Target, a GatB/YqeY domain-containing protein from Bacillota: MILEQLKEKMKESMKAKDKFTLTTVRMTINKLQQKSKELGRDLNEAEEIDVLTKEVKQRKDAVKMFDREDLIEQYEKEVKIIEQYLPEQMSEEEVMKLVNEKCQAEELSGPQDMGKAMKTIMPLVKGKADGNMVKECVSRVLKG

Starting design, an 85-residue minibinder: MSLKDEIRELAEFLEELQSGFESGVDPASEEFQSALEVFKERAQVLRSEGFDEEEVVERISRLEDLADEFFELAEKVKKERKEAQ

Predicted structure:
Amino acid sequence: MILEQLKEKMKESMKAKDKFTLTTVRMTINKLQQKSKELGRDLNEAEEIDVLTKEVKQRKDAVKMFDREDLIEQYEKEVKIIEQYLPEQMSEEEVMKLVNEKCQAEELSGPQDMGKAMKTIMPLVKGKADGNMVKECVSRVLKG
Amino acid sequence: MSLKDEIRELAEFLEELQSGFESGVDPASEEFQSALEVFKERAQVLRSEGFDEEEVVERISRLEDLADEFFELAEKVKKERKEAQ
């Protein structure tokens, strides 16, 4: 379970006096616990991955609006810490290959099928690829 | 880095959001709202670290109040766009 790994990392970071990692891990733990409280139960691993993926996306989106390099670097470091608990990331080429295979198998083409394509593809790449990059890959494949 | 330094960095983060807003960044955009959400996550952790220091709690609360103004502004923008349709 990712929550348990993060709790261990929290203890390790406290012992090492690694304040940056500690703060990042605590923010992530709080989000997992918030989601568990909303659902009224413990999260399963897929739900933990969903939470961490959202946390990564939020930081990647946030850096787009800032000009200060120190803030951008801070968010990029946080993303790297969080991503350690996600599945190994897929390359753009791997995503394109998957998208081509699935769109061909489902006979999806044209922009009108974007929603169907994303619904089919997103579960397969959850936590493994950037959502914006996946969306671009799907758009490119559907365009032809 | 001290808790005071972390709170100063939190305040600088809000200044960057204010600067973005003044430069025309849409407060309802995903980028701006994502930055506000990350701010709230960090503020929560720092508040729990300084819960027994009144000055820390007061400073964080003032920053949270300022951030809440941006959340309220974003809701106004969304409502105005919905009504303009």

The site on the target was mostly helical. It combined a hydrophobic patch (A62, M65, F66, L71 and Y75) with a stretch around M27 bearing the positive charges of K19, R26, K31 and R59. The binder met this surface mainly with its first two helices. Each variant below was made from the best design so far, called the working design. All structures and outcomes were computed predictions, and none was checked by experiment.

Relative to the starting design, E12->R, E16->Q and A35->T together greatly weakened the predicted association. In binder helix 1, E12 had formed a salt bridge with target R68, and E16 had rested against target F66, R68 and L71. In helix 2, A35 had touched target A62. The variant could not be placed reliably. Charge repulsion near target R68 and crowding at target A62 were both plausible causes.

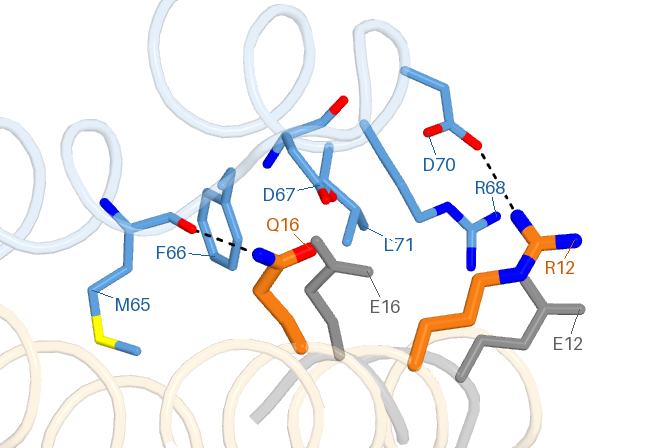
E16->Q and E12->R near target F66, D67, R68 and L71, with old side chains in gray, new ones in orange and target residues in blue. These views use one predicted model apiece and draw its polar contacts as dashes; the text follows the consensus of the predictions, so the two can differ.

The modelled grip of the E30->D variant neither tightened nor loosened. The shorter acid in helix 2 gave up a salt bridge with target K57, but also only grazed the like-charged target D61. Losing an attraction and easing a repulsion may have balanced out, and the mutation was not kept.

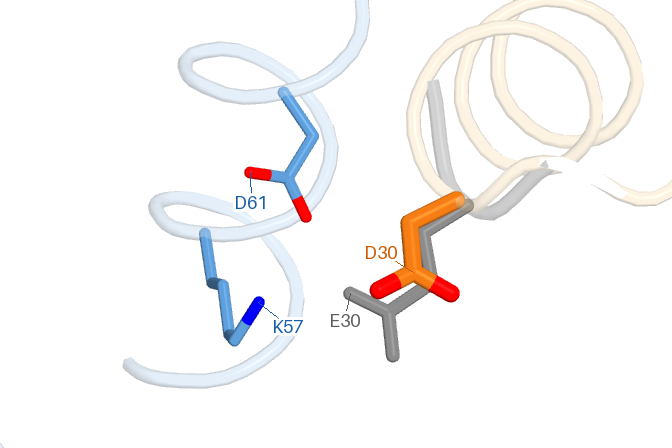
E30->D beside target K57 and D61.

The binder was altered by E41->P, which left its predicted grip about as it was. Proline in helix 2 still lay against target M27 and K31. It lost the salt bridges to target K31 and R59, but removed a negative charge near target E55, perhaps another even trade. The working design retained glutamate.

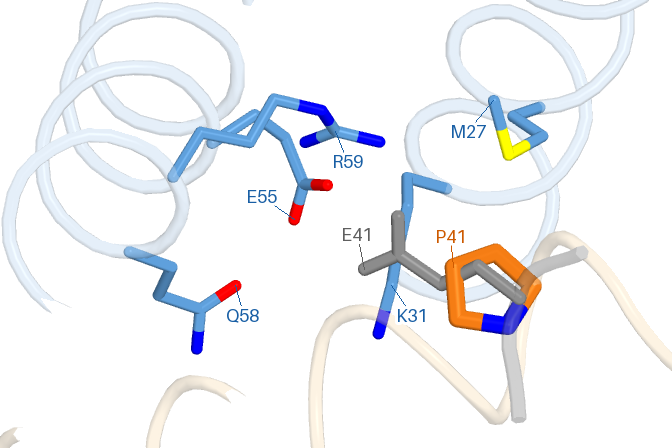
E41->P among target M27, K31, E55 and R59.

Compared with the working design, E37->D weakened the computed association. This helix 2 glutamate had only brushed target K31 and Q58, whereas aspartate hydrogen-bonded to Q58. Elsewhere, however, binder L17 came away from target M65, and binder E41 from target M27. The new bond apparently did not repay the lost packing.

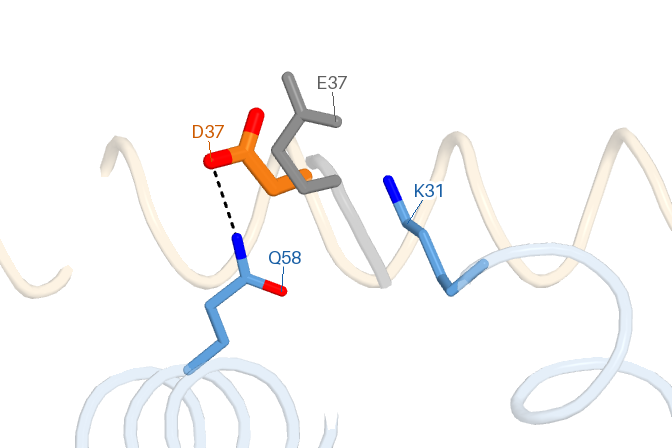
E37->D with target K31 and Q58.

The predicted grip of the variant carrying E31->L, E41->R and E49->Q loosened sharply. Along helix 2, E31 had leaned on target K64 and M65, E41 had paired with target K31 and R59, and E49 with target K19 and R26. No dependable arrangement of the complex emerged. Removing three acids and adding a base probably suited this positive surface poorly, though no single mutation could be blamed.

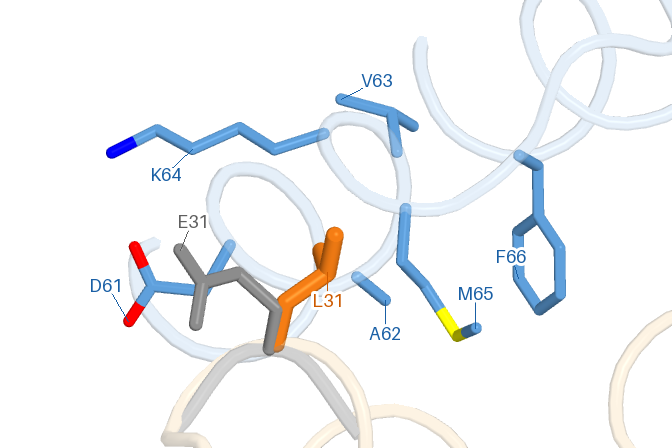
E31->L near target D61, K64 and M65, with the variant laid onto the earlier design's pose.

Introducing E16->Q and S34->K left the binder with a far looser modelled grip. Binder E16 had contacted the target loop from F66 to R68, and the small S34 in helix 2 had nestled against target Q58, D61 and A62. The variant's position was uncertain. Lysine may have been too large, or the charge at binder position 16 may have mattered.

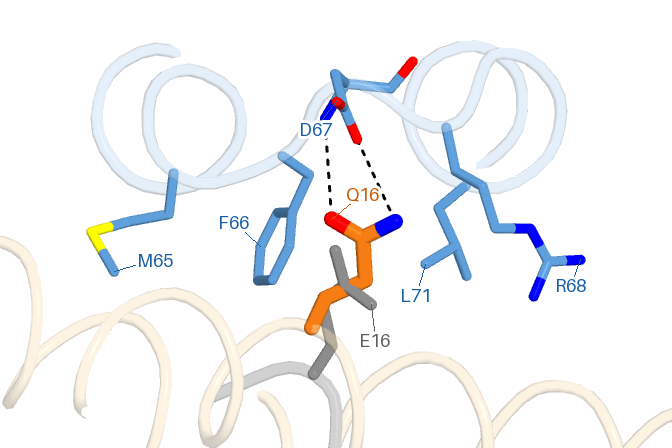
E16->Q beside target F66, D67, R68 and L71.

Relative to the working design, S48->Y weakened the predicted association. Serine, late in helix 2, had hydrogen-bonded to target R26, while tyrosine simply lay against it. This suggested that the arginine was better served by a polar bond than by added bulk.

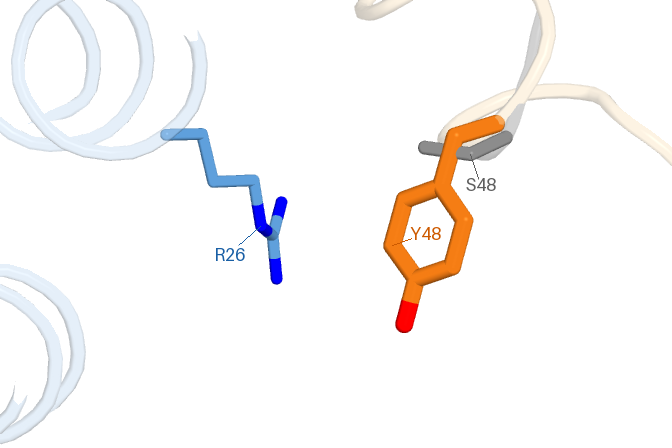
S48->Y next to target R26.

The computed grip of the S48->E variant tightened. Glutamate replaced the hydrogen bond to target R26 with a salt bridge and also hydrogen-bonded to target N30. Its charge and reach likely supplied what serine and tyrosine could not, outweighing a lost salt bridge between binder E41 and target K31. This variant became the working design.

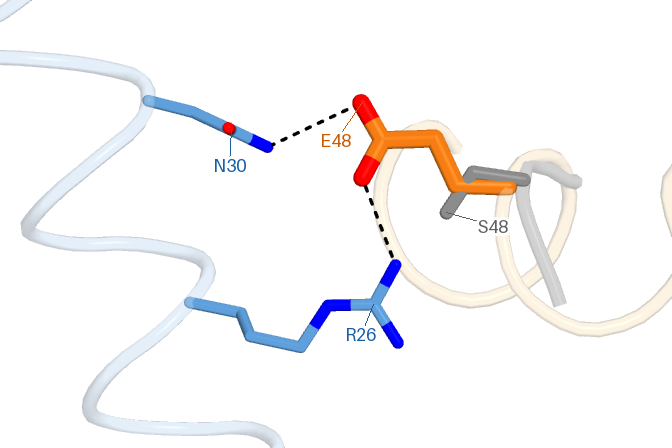
S48->E with target R26 and N30.

The binder was altered by E37->K, and its expected grip stayed much the same. Lysine settled against target Q58, which glutamate had hardly reached. Hydrogen bonds also appeared from binder E6 to target T23 and from binder E41 to target Q58. These extra contacts brought no clear benefit, and the variant was set aside.

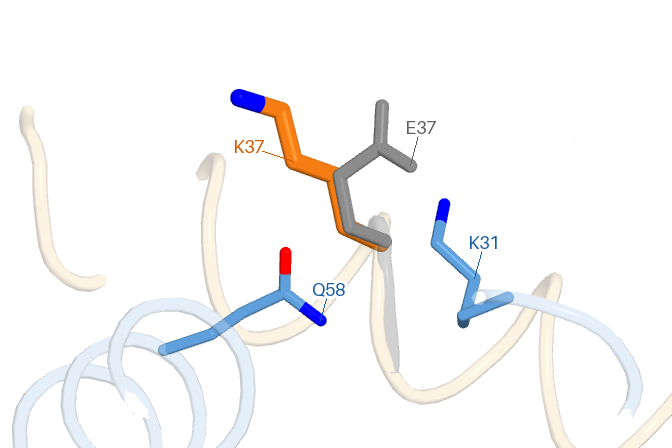
E37->K near target K31 and Q58.

Against the working design, E31->D, V45->T and E48->L greatly weakened the modelled association. Binder D31 still touched target K64 and M65 but brought its charge near target D61. In helix 2, V45 had contacted target T23, R26 and M27, of which threonine kept only M27. Binder L48 could make neither polar bond to target R26 and N30, and packing elsewhere thinned too. Several losses probably added up.

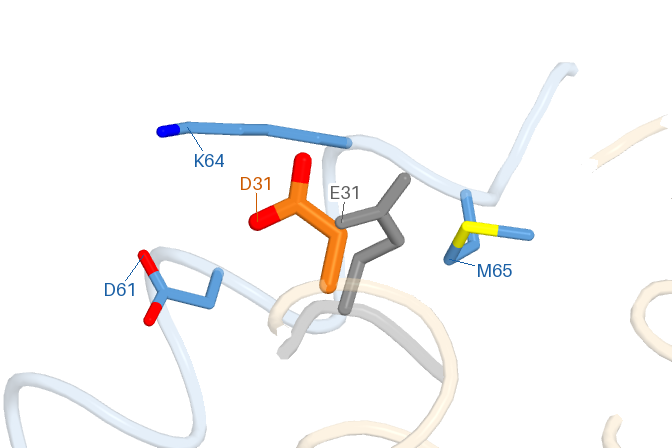
E31->D beside target D61, K64 and M65.

The predicted grip of the R42->L variant loosened drastically. This helix 2 arginine had both packed against target M27 and formed a salt bridge with target E78. With leucine, no trustworthy pose was found. Because the mutation came alone, the loss traced to position 42, where a long side chain with a positive tip seemed to matter.

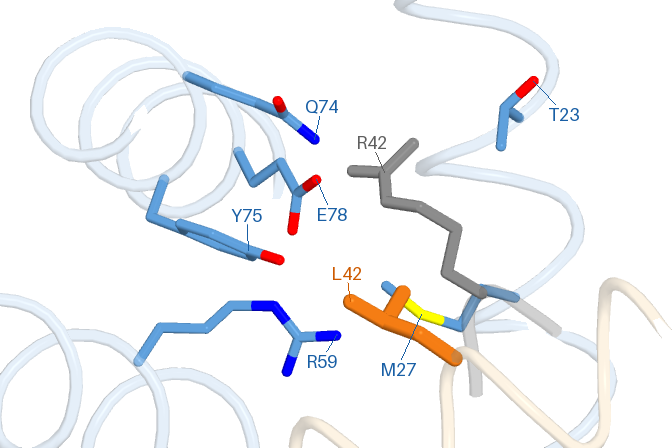
R42->L among target M27, Q74, Y75 and E78.

The binder received E31->P, E49->D and A74->G, and its computed grip tightened. Proline preserved the packing against target K64 and M65, and sat early in helix 2, where its rigid ring is generally tolerated. At binder position 49, glutamate's salt bridge with target K19 gave way to one from aspartate to target R26. Binder position 74, in helix 3, had no lasting target contact in either form. Binder E16 also gained a salt bridge with target R68. All three mutations were carried forward, their separate contributions unknown.

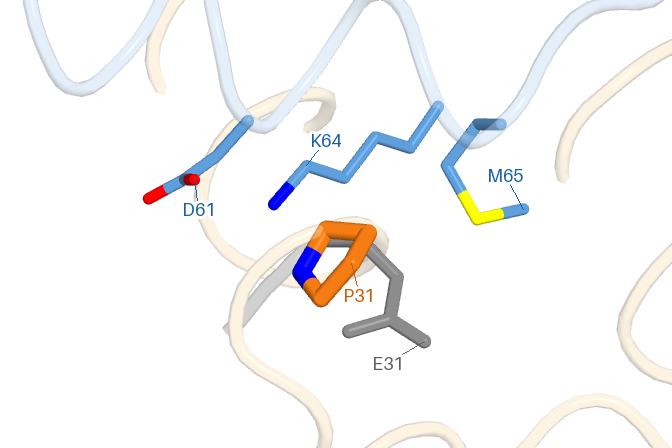
E31->P beside target D61, K64 and M65.

Relative to the new working design, V38->I did not appreciably alter the predicted association. The larger helix 2 residue stayed on target Y75 and exchanged target Q58 for R59. Binder E12, S34 and A35 each lost a contact, at no evident cost. Either branched side chain seemed acceptable, and valine remained.

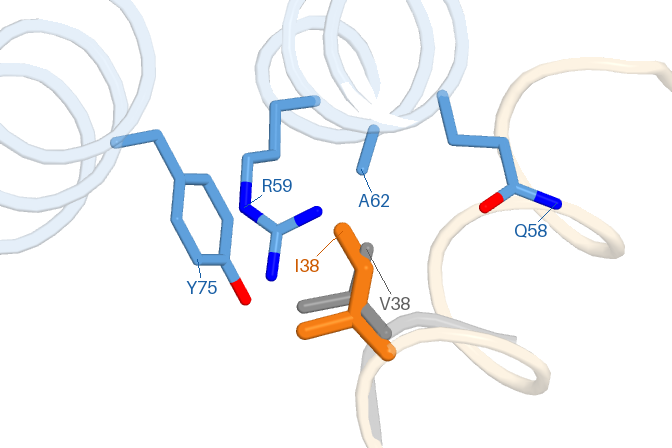
V38->I among target Q58, R59, A62 and Y75.

The modelled grip of the variant with E16->I and E30->D was neither tighter nor looser. Binder I16 kept contact with target F66 but lost R68, while binder D30 lost the salt bridge to target K57 and stayed near target D61. The contacts did not explain why these losses were tolerated. Neither mutation was adopted.

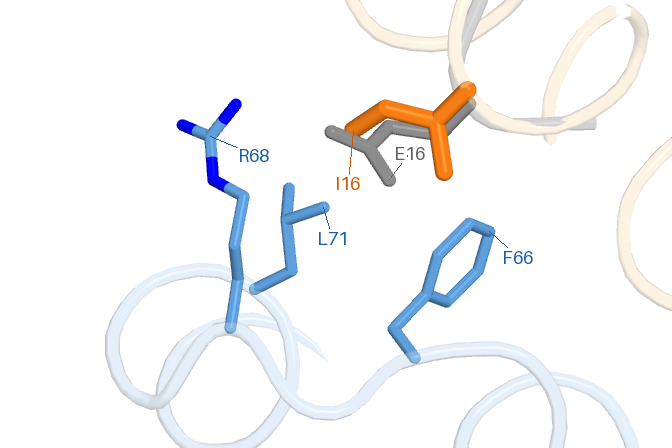
E16->I near target F66, R68 and L71.

The binder was altered by S34->W and A35->F, which severely loosened its predicted grip. Serine had fitted against target Q58, D61 and A62, and alanine against target A62 and F66. No reliable placement was obtained with the two aromatic rings, most likely because helix 2 ran too close to the target to accommodate both.

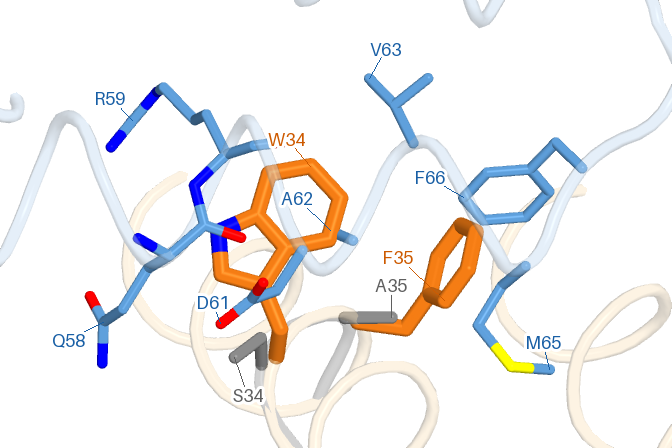
S34->W and A35->F near target Q58, D61, A62 and F66, with the variant laid onto the earlier design's pose.

Compared with the working design, F13->I and E37->K strengthened the computed association. In helix 1, phenylalanine had touched target F66 and Y75, whereas isoleucine touched target F66 and L71. Binder K37 rested on target Q58 and binder A35 gained contact with target M65, although binder E30 lost its salt bridge to target K57. Since E37->K alone had made little difference, a better fit of isoleucine was the likelier cause, but that earlier variant had a different background. Both mutations were kept.

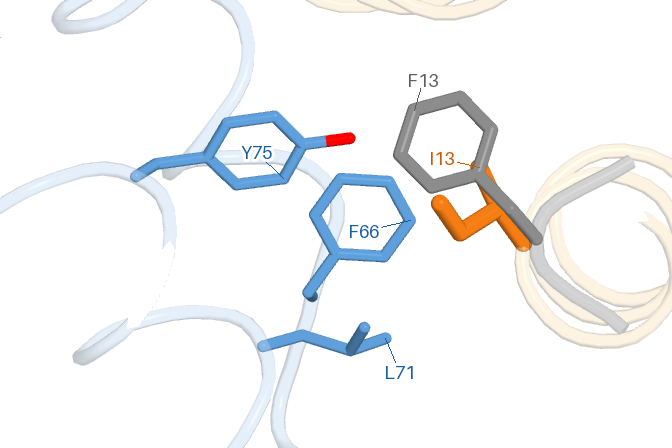
F13->I with target F66, L71 and Y75.

The expected grip of the L66->I variant was essentially unchanged. Neither side chain at this helix 3 position made lasting contact with the target, consistent with a conservative swap away from the interface. Leucine stayed.

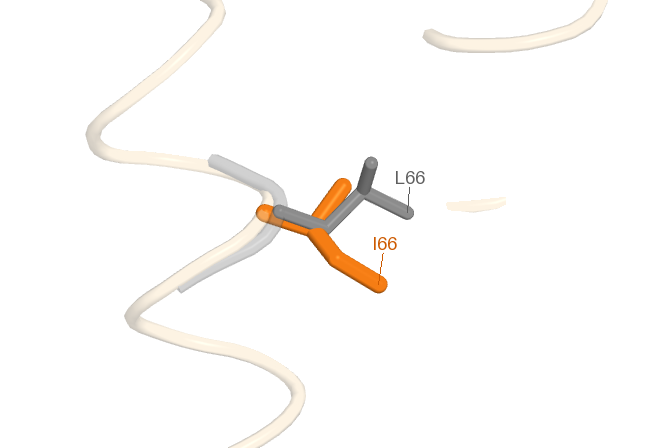
L66->I in the binder, with no target residue near enough to be drawn.

The best design overall carried F13->I, E31->P, E37->K, S48->E, E49->D and A74->G. It was predicted to bind far better than the starting design, with a confidently modelled interface.

Final design: MSLKDEIRELAEILEELQSGFESGVDPASEPFQSALKVFKERAQVLREDGFDEEEVVERISRLEDLADEFFELGEKVKKERKEAQ

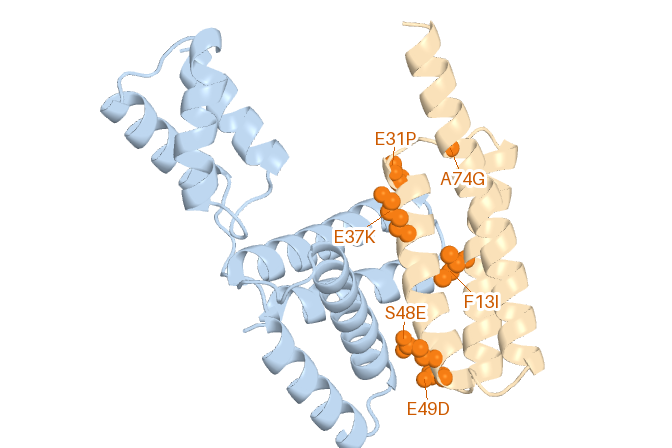
The whole final complex, with the target in pale blue, the binder in pale orange and the side chains that differ from the start as orange spheres.

For this target, the predictions favored a binder that covered the hydrophobic patch closely. Binder I13, L17, V25, P31, F32 and A35 gathered over target M65, F66 and L71, while valine or isoleucine at binder position 38 met target Y75, and binder V45 covered target R26 and M27. Small residues appeared to suit binder positions 34 and 35, opposite target A62. Every variant that enlarged either fared far worse, although each carried more than one mutation.

Around that packing, the predictions favored acids facing the target's positive charges: binder E48 and D49 toward target R26, binder E6 and D49 toward target K19, and binder E12 toward target R68. Glutamate at binder position 48, which also reached target N30, had the most direct support. Arginine was worth keeping at binder position 42, although its polar partner in the final model was target Q74 rather than E78. The models argued against leucine there, tyrosine at position 48, aspartate at position 37, and stripping several acids from helix 2 at once.